# Nanobody design against an N-acetyltransferase domain-containing protein

The target was an N-acetyltransferase domain-containing protein: MSGPQARVRVREMTLADCDRVSLIRVRGWQSAYRGLMPQPYLDAMDPAADAERRRSLFARPPEGRVNLVAEDEGGEVVGWACHGPYRDGEARTADAELYALYVDAARFGAGIGRALAGESVRRCRAAGHARMLLWVLKGNVRARRFYDRAGFRPDGAEEPFEVDGVAVPEVRYARPLQG

The starting nanobody, numbered sequentially like the target: EVQLVESGGGLVQPGGSLRLSCAASGRTSNVNMMAWYRQAPGKGRELVAGILSGGSTYYADSVKGRFTISRDNAKNTLYLQMNSLRPEDTAVYYCVARKRSRYGLDGDARDYQNYWGQGTLVTVSS

Folding the sequences together gives this model.
Amino acid sequence: MSGPQARVRVREMTLADCDRVSLIRVRGWQSAYRGLMPQPYLDAMDPAADAERRRSLFARPPEGRVNLVAEDEGGEVVGWACHGPYRDGEARTADAELYALYVDAARFGAGIGRALAGESVRRCRAAGHARMLLWVLKGNVRARRFYDRAGFRPDGAEEPFEVDGVAVPEVRYARPLQG
Amino acid sequence: EVQLVESGGGLVQPGGSLRLSCAASGRTSNVNMMAWYRQAPGKGRELVAGILSGGSTYYADSVKGRFTISRDNAKNTLYLQMNSLRPEDTAVYYCVARKRSRYGLDGDARDYQNYWGQGTLVTVSS
Repeated sequence: MSGPQARVRVREMTLADCDRVSLIRVRGWQSAYRGLMPQPYLDAMDPAADAERRRSLFARPPEGRVNLVAEDEGGEVVGWACHGPYRDGEARTADAELYALYVDAARFGAGIGRALAGESVRRCRAAGHARMLLWVLKGNVRARRFYDRAGFRPDGAEEPFEVDGVAVPEVRYARPLQG
Repeated sequence: EVQLVESGGGLVQPGGSLRLSCAASGRTSNVNMMAWYRQAPGKGRELVAGILSGGSTYYADSVKGRFTISRDNAKNTLYLQMNSLRPEDTAVYYCVARKRSRYGLDGDARDYQNYWGQGTLVTVSS
């Protein structure tokens, strides 16, 4: 008898997912951003505190925000993505933005990120957005390579992301959705 | 709220220098970055230089080595020293104070609030 295949199903997040999503997010930051931003900031991140913020946001979601999770065959959440209107400060534009994409580090290479990004792209295309944008740390080579394969290209915009008084550069990537 | 008043723009020949000033007033607590943006004709606004509350600086590649951002905390004033000016530097320059949003959505710093000055025109032309 063969065991279950490591396949994922992408679905909308529920309130019950908040603890697991927050663990994935915190672990994702601590793994991906080591060497790219202040280590004390990364070390101080707390999944329980993040989960409480996540629950509060989920209870009163900003308009147009969509949270997706990737679920393995056993029902465990192994990835999270979030998208919505592009954020120009507090302004929202007609473009879409991928706000977050994190995958359980133990599951890298299994196509989870591709499944999440693909579903976000499909939903934003169906909603009529002309393009999808995202911000990624300039030094995060692995993520930049992933987004390039997912059809995003740098568009030349760059801005600092501020962490504990340190400027950490981010670059913007864009992908057309229509056409 | 934060009020920002820029000064120091003008007409200058290529290779020349200008110093922009920005006087900040009002509720300046929680300002994470003060910055200069510029907007050239037919283009979007772009970040030129920023200085964080802790003193770290950021420069766009196009101005690095030619422009210097600084601040005088006693006067609550931000400066941009612009040297070796080029025609491509022609733009309206805006002073910006950036605060984080009260709602830290997913921890992305893109959830911030910018306060903008009215802008000061810099023209670099022979």

Every structure and effect described here came from comparing computed models, and none was measured.

## CDR1, CDR2 and the target's acidic strand

Trial 1 made the substitutions N32Y, S56A and A109D, and the variant was expected to bind more tightly than the starting nanobody. In CDR1, Tyr32 hydrogen-bonded to the backbone of target Glu162, which Asn32 had only grazed. In CDR2, Ala56 traded serine's hydrogen bond to target Gly165 for a backbone bond to Glu162 and packing against Glu162, Val166 and Ala167. In CDR3, the previously idle position 109 gained a salt bridge to target Arg65. Their separate contributions were unknown, and all three entered the current lead.

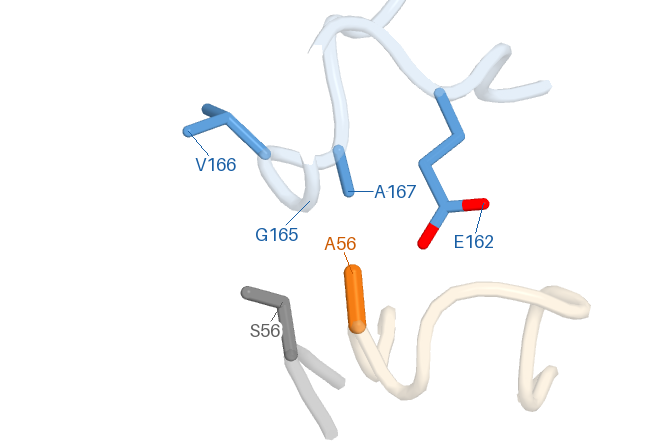
S56A beside target Glu162, Gly165, Val166 and Ala167, with the old side chain gray, the new one orange and target residues blue. These views use one predicted model apiece and draw its polar contacts as dashes; the description keeps to bonds found in a majority of the models.

Trial 2 carried Y58H, which underperformed the current lead in predicted binding. Like tyrosine, histidine hydrogen-bonded to target Glu158 and lay against Glu158 and Pro160, so the local contacts did not explain the drop. The binder shifted, gaining CDR3 contacts while its Leu47 left target Glu159.

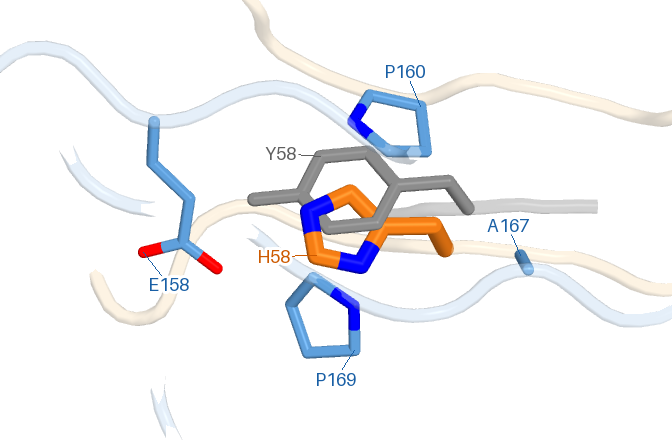
Y58H beside target Glu158 and Pro160.

In trial 3, computed affinity after M33G, T57A and G107E turned out far lower, and the binder could not be placed reliably. In the current lead, Met33 rested on target Pro160, Thr57 grazed Ala167, and the backbone of Gly107 bonded to Arg65. Stripping methionine away from the proline may have hurt, but that change was not isolated.

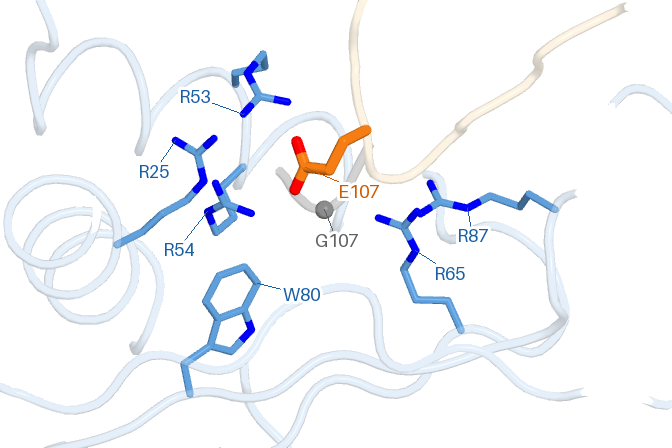
G107E laid onto the earlier pose, near target Arg25, Arg65 and Arg87.

In trial 4, L52F, Y58V and Y112W were predicted to be strongly detrimental to binding. Phe52 added target Phe161 to leucine's contacts with Pro160 and Glu162, but Val58, short and nonpolar, kept Pro160 and lost Glu158. Trp112 gave up tyrosine's packing on target Asp88 and Gly89 and its backbone bond to Glu90. The pose moved, and these losses plausibly outweighed the gains.

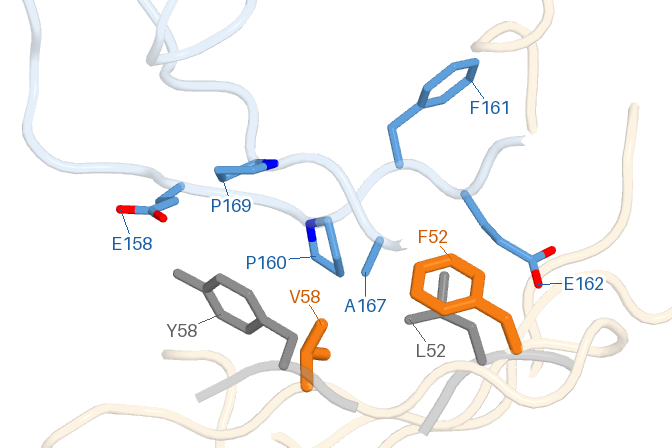
L52F and Y58V beside target Glu158, Pro160, Phe161 and Glu162.

Trial 5's variant, with Y32M, Y58L and Y103D, was expected to bind far more weakly than the current lead. It gave no dependable pose. Binder Tyr32 and Tyr58 had hydrogen-bonded to target Glu162 and Glu158, respectively, while Tyr103 only brushed Phe161. Neither methionine nor leucine can replace a tyrosine hydroxyl, which may have contributed.

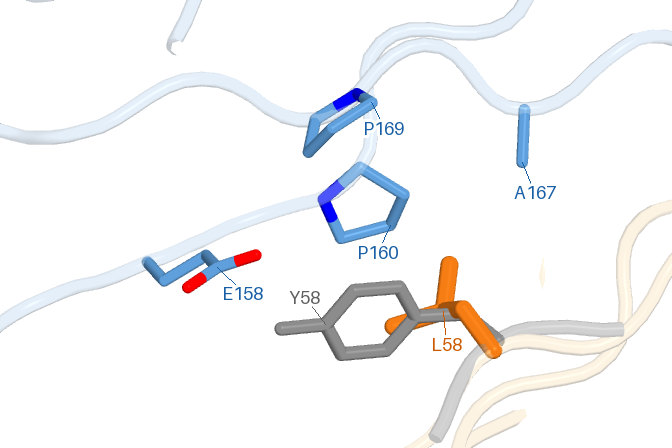
Y58L beside target Glu158 and Pro160.

Trial 6 carried Y32F, S53K and Y58R, and fell far short of the current lead in modelled binding. Its placement was also uncertain, leaving the new contacts unknown. It replaced the same hydrogen-bonding tyrosines, along with a serine at the edge of target Glu162. Adding positive charge near an acidic strand did not rescue this combination.

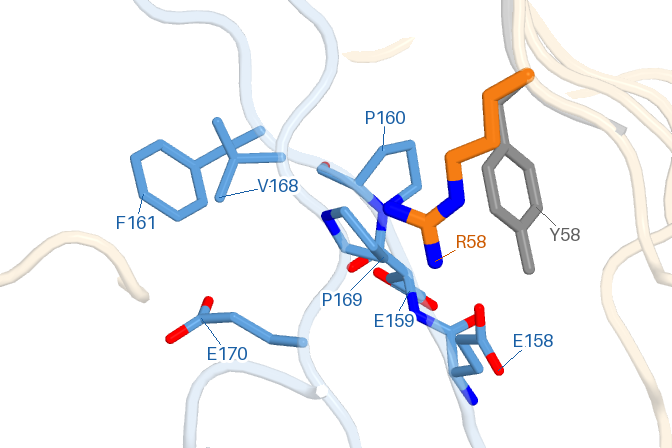
Y58R laid onto the earlier pose, near target Glu158, Glu159 and Pro160.

## CDR2 and CDR3 across the site

In trial 7, predicted affinity following A56S, L105Y and D109A came out lower. In a shifted pose, Ser56 returned to target Gly165, giving up alanine's packing and backbone bond, and Ala109 lost the salt bridge to target Arg65. Position 105 made only glancing contact before and after. The reversal of the trial 1 substitutions seemed the likelier cause.

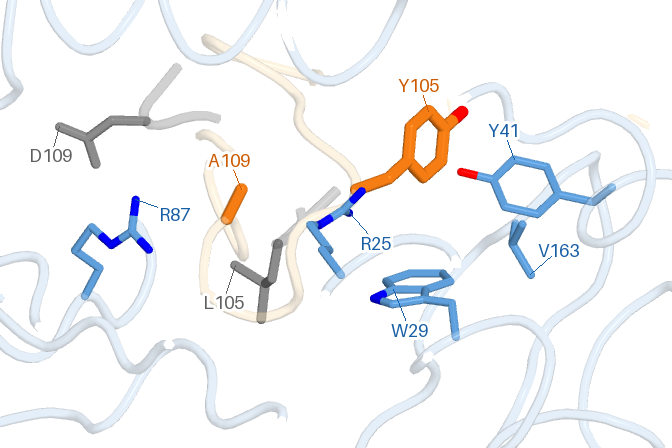
L105Y and D109A near target Tyr41 and Arg87, with the old binder laid onto the new pose.

Trial 8's L52H, Y103I and D106W were predicted to harm binding severely, and no trustworthy pose emerged. Binder Leu52 had packed against target Pro160 and Glu162, Tyr103 had been marginal, and Asp106 had paired with target Arg25. A bulky, neutral tryptophan cannot make that salt bridge, though the more polar residue at 52 could also have mattered.

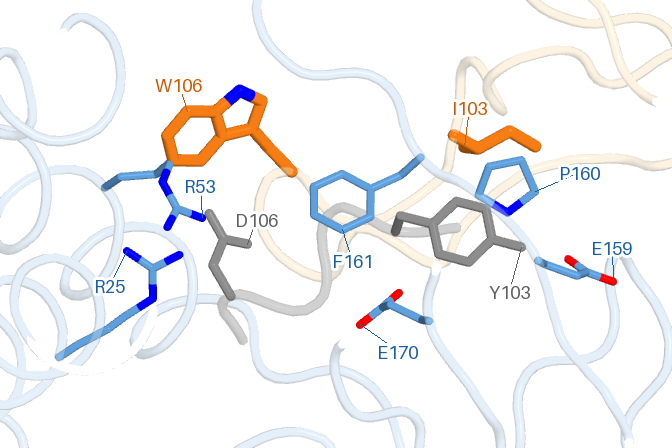
D106W and Y103I laid onto the earlier pose, near target Arg25, Arg53 and Phe161.

With L105Y alone, trial 9's variant was expected to bind about as tightly as the current lead, and it was not kept. Leucine had skimmed target Tyr99 and Trp135, whereas tyrosine settled against Leu57. Elsewhere, binder Tyr112 lost its packing on target Gly89. This neutral result pointed to A56S, D109A or both as the problem in trial 7.

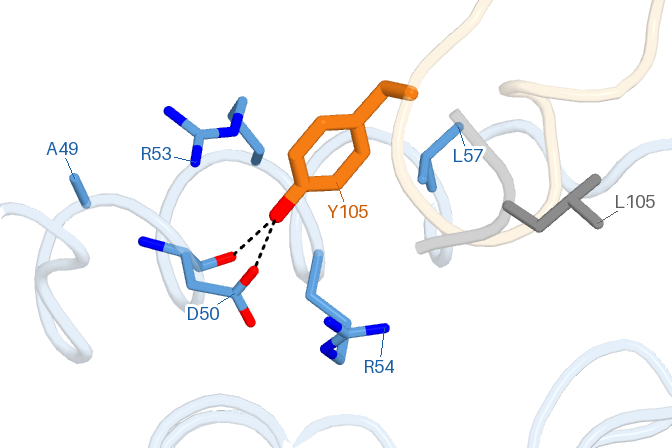
L105Y near target Arg53 and Leu57, with the old binder laid onto the new pose.

Trial 10 carried G54K, R102T and Q113I, and roughly matched the current lead in predicted binding. Lys54 exchanged a backbone bond to target Glu162 for packing on Gly165. Thr102 lost arginine's contact with target Trp135, and Ile113 stayed against Glu90 without glutamine's hydrogen bond. The binder shifted, and new contacts, including a salt bridge from its Arg100 to target Glu162, may have compensated. None of these substitutions was kept.

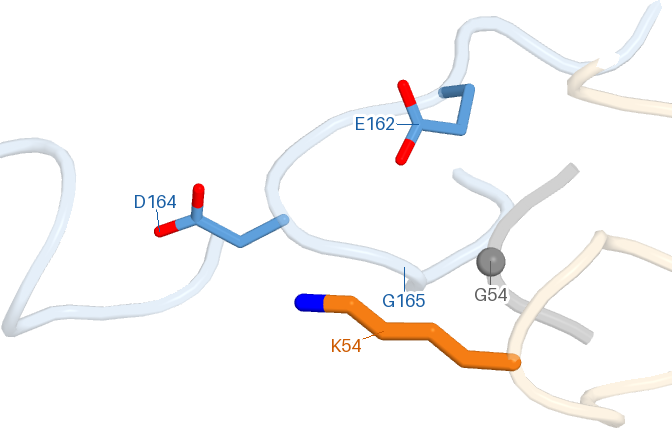
G54K beside target Glu162, Asp164 and Gly165.

## CDR3 and the target's aromatic patch

In trial 11, computed affinity after G107M turned out higher. Glycine had offered a backbone hydrogen bond to target Arg65, whereas methionine lay against target Tyr41 and Phe161. Its flexible, nonpolar side chain probably suited those aromatic rings. As the pose adjusted, binder Asp108 gained a salt bridge to target Arg25 and packing on Trp29, and binder Leu105 reached target Leu57. Met107 joined the current lead.

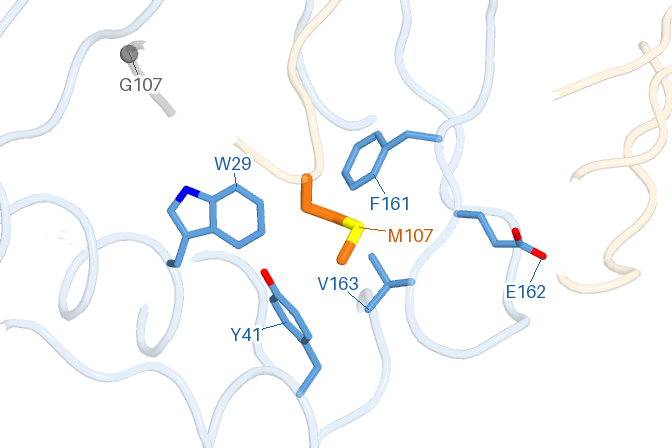
G107M near target Trp29, Tyr41 and Phe161, with the old binder laid onto the new pose.

Applied in trial 12, G104Y, M107P and Q113T were predicted to be highly detrimental to binding. Pro107 left the aromatic patch and only grazed target Arg53, Thr113 lost the hydrogen bond to target Glu90, and position 104 still found no steady partner. Binder Tyr32, Met33 and Leu52 also lost contacts along the acidic strand, which new salt bridges elsewhere apparently could not offset.

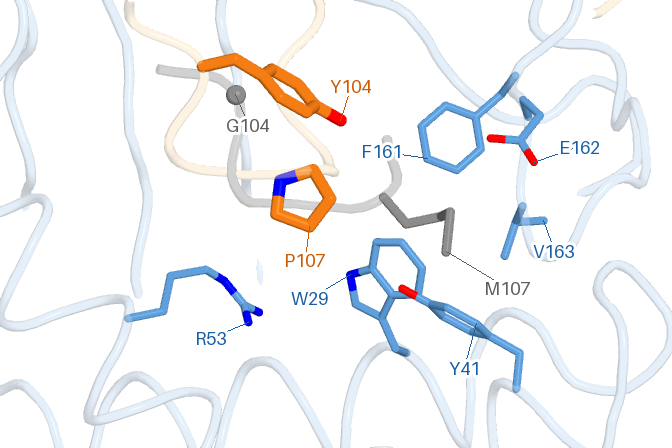
M107P and G104Y near target Tyr41, Arg53 and Phe161.

Trial 13's variant, with L105Y, M107P and Q113T, was expected to bind more weakly than the current lead. Tyr105 swapped packing on target Leu57 for a backbone bond to Arg53, and this time Thr113 preserved the hydrogen bond to target Glu90. Pro107 again made only faint contact. Losing methionine's reach was a plausible cost in both trials, although proline was never tried alone.

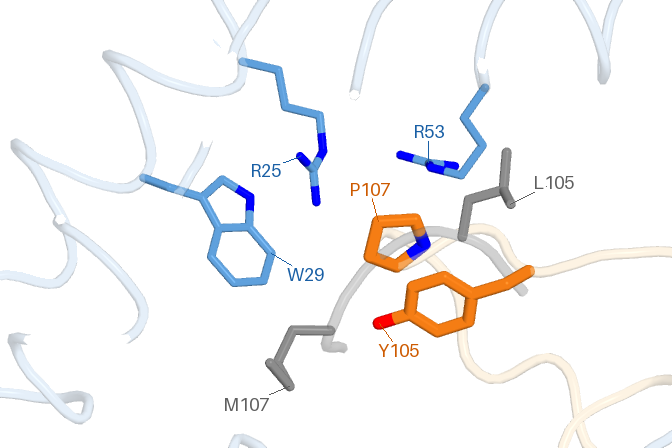
M107P and L105Y near target Arg25, Trp29 and Arg53, with the old binder laid onto the new pose.

## The Gly89 loop and the target's arginines

Trial 14 carried Y58H, S101R and Q113T, and outperformed the current lead in predicted binding. Ser101 had lacked a steady partner, but the longer Arg101 hydrogen-bonded to the backbone of target Gly89. His58 packed against target Glu158 and Pro160, and Thr113 against Glu90, each without its predecessor's hydrogen bond. Binder Asp109 regained its salt bridge to target Arg65. All three substitutions were carried forward. Since Y58H alone had fared worse in trial 2, either its companions outweighed it or its effect depended on the background.

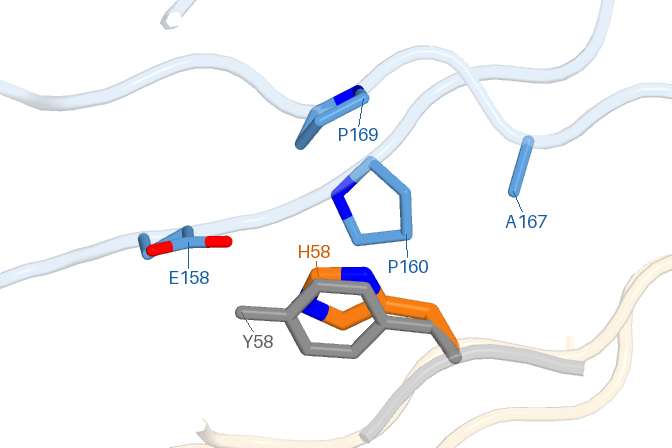
Y58H beside target Glu158, Pro160, Ala167 and Pro169.

In trial 15, modelled affinity following G104L, D108S and N114D was far lower, with no reliable pose to inspect. Binder Gly104 and Asn114 had scarcely met the target, whereas Asp108 had paired with target Arg25 and rested against Trp29 and Phe161. Losing that carboxylate was a natural suspect, though the other substitutions could not be cleared.

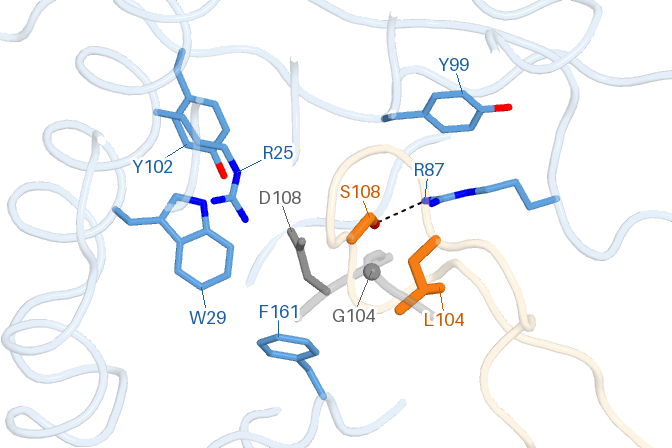
D108S and G104L near target Arg25, Trp29 and Phe161.

In trial 16, D109Y was predicted to be very damaging to binding. Aspartate had formed salt bridges with target Arg65 and Arg87. Tyrosine instead packed against target Phe161 and Glu170 and hydrogen-bonded to the latter. The binder moved, and its Leu52 and Ala56 lost packing. An aromatic ring seemed a poor exchange for a negative charge near those arginines.

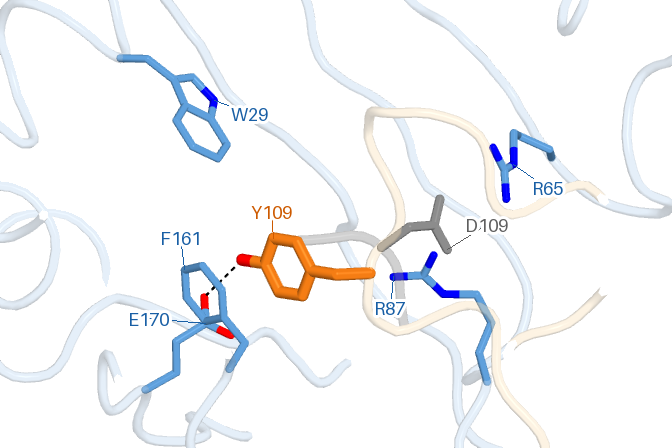
D109Y near target Arg65, Arg87, Phe161 and Glu170.

## What this target wants from a binder

The best design came from trial 14 and was predicted to bind far better than the start, with a confidently modelled interface. It carried N32Y, S56A, Y58H, S101R, G107M, A109D and Q113T.

Its sequence: EVQLVESGGGLVQPGGSLRLSCAASGRTSNVYMMAWYRQAPGKGRELVAGILSGGATHYADSVKGRFTISRDNAKNTLYLQMNSLRPEDTAVYYCVARKRRRYGLDMDDRDYTNYWGQGTLVTVSS

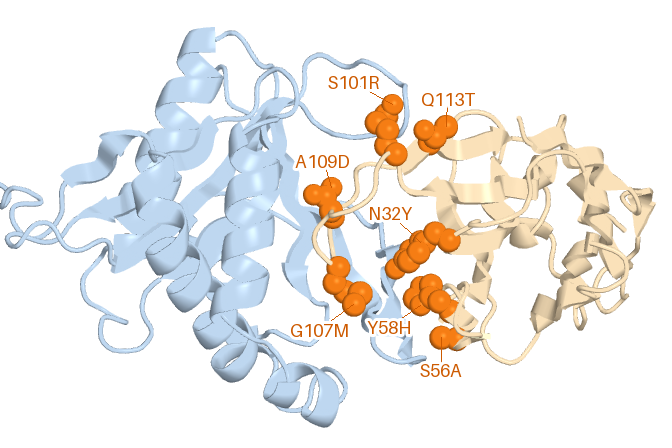
The whole final complex, with the target pale blue, the binder pale orange and side chains that differ from the start as orange spheres.

The clearest lessons came from single substitutions in CDR3. The predictions favored a flexible hydrophobic side chain, methionine, at binder position 107, against target Tyr41, Phe161 and Val163, and an acidic one at 109, facing Arg65 and Arg87. Binder Asp106 and Asp108 extended this charge pairing around target Arg25, while binder Arg98 and Arg110 met target Glu159.

Along the target's strand from Glu158 to Glu162, the favored designs combined nonpolar packing from binder Met33, Leu52 and a small Ala56 with hydrogen bonds from Tyr32 and the CDR2 backbone. They kept a ring at 58, either tyrosine or, in the right company, histidine. At the target's Gly89 loop, the best design used a long hydrogen-bond donor at 101 and threonine at 113. These preferences were less certain because they rested mostly on grouped substitutions.

The predictions argued against removing the aspartate at 109 and, more tentatively, against losing those at 106 and 108, placing proline at 107, or putting a nonaromatic residue at 58.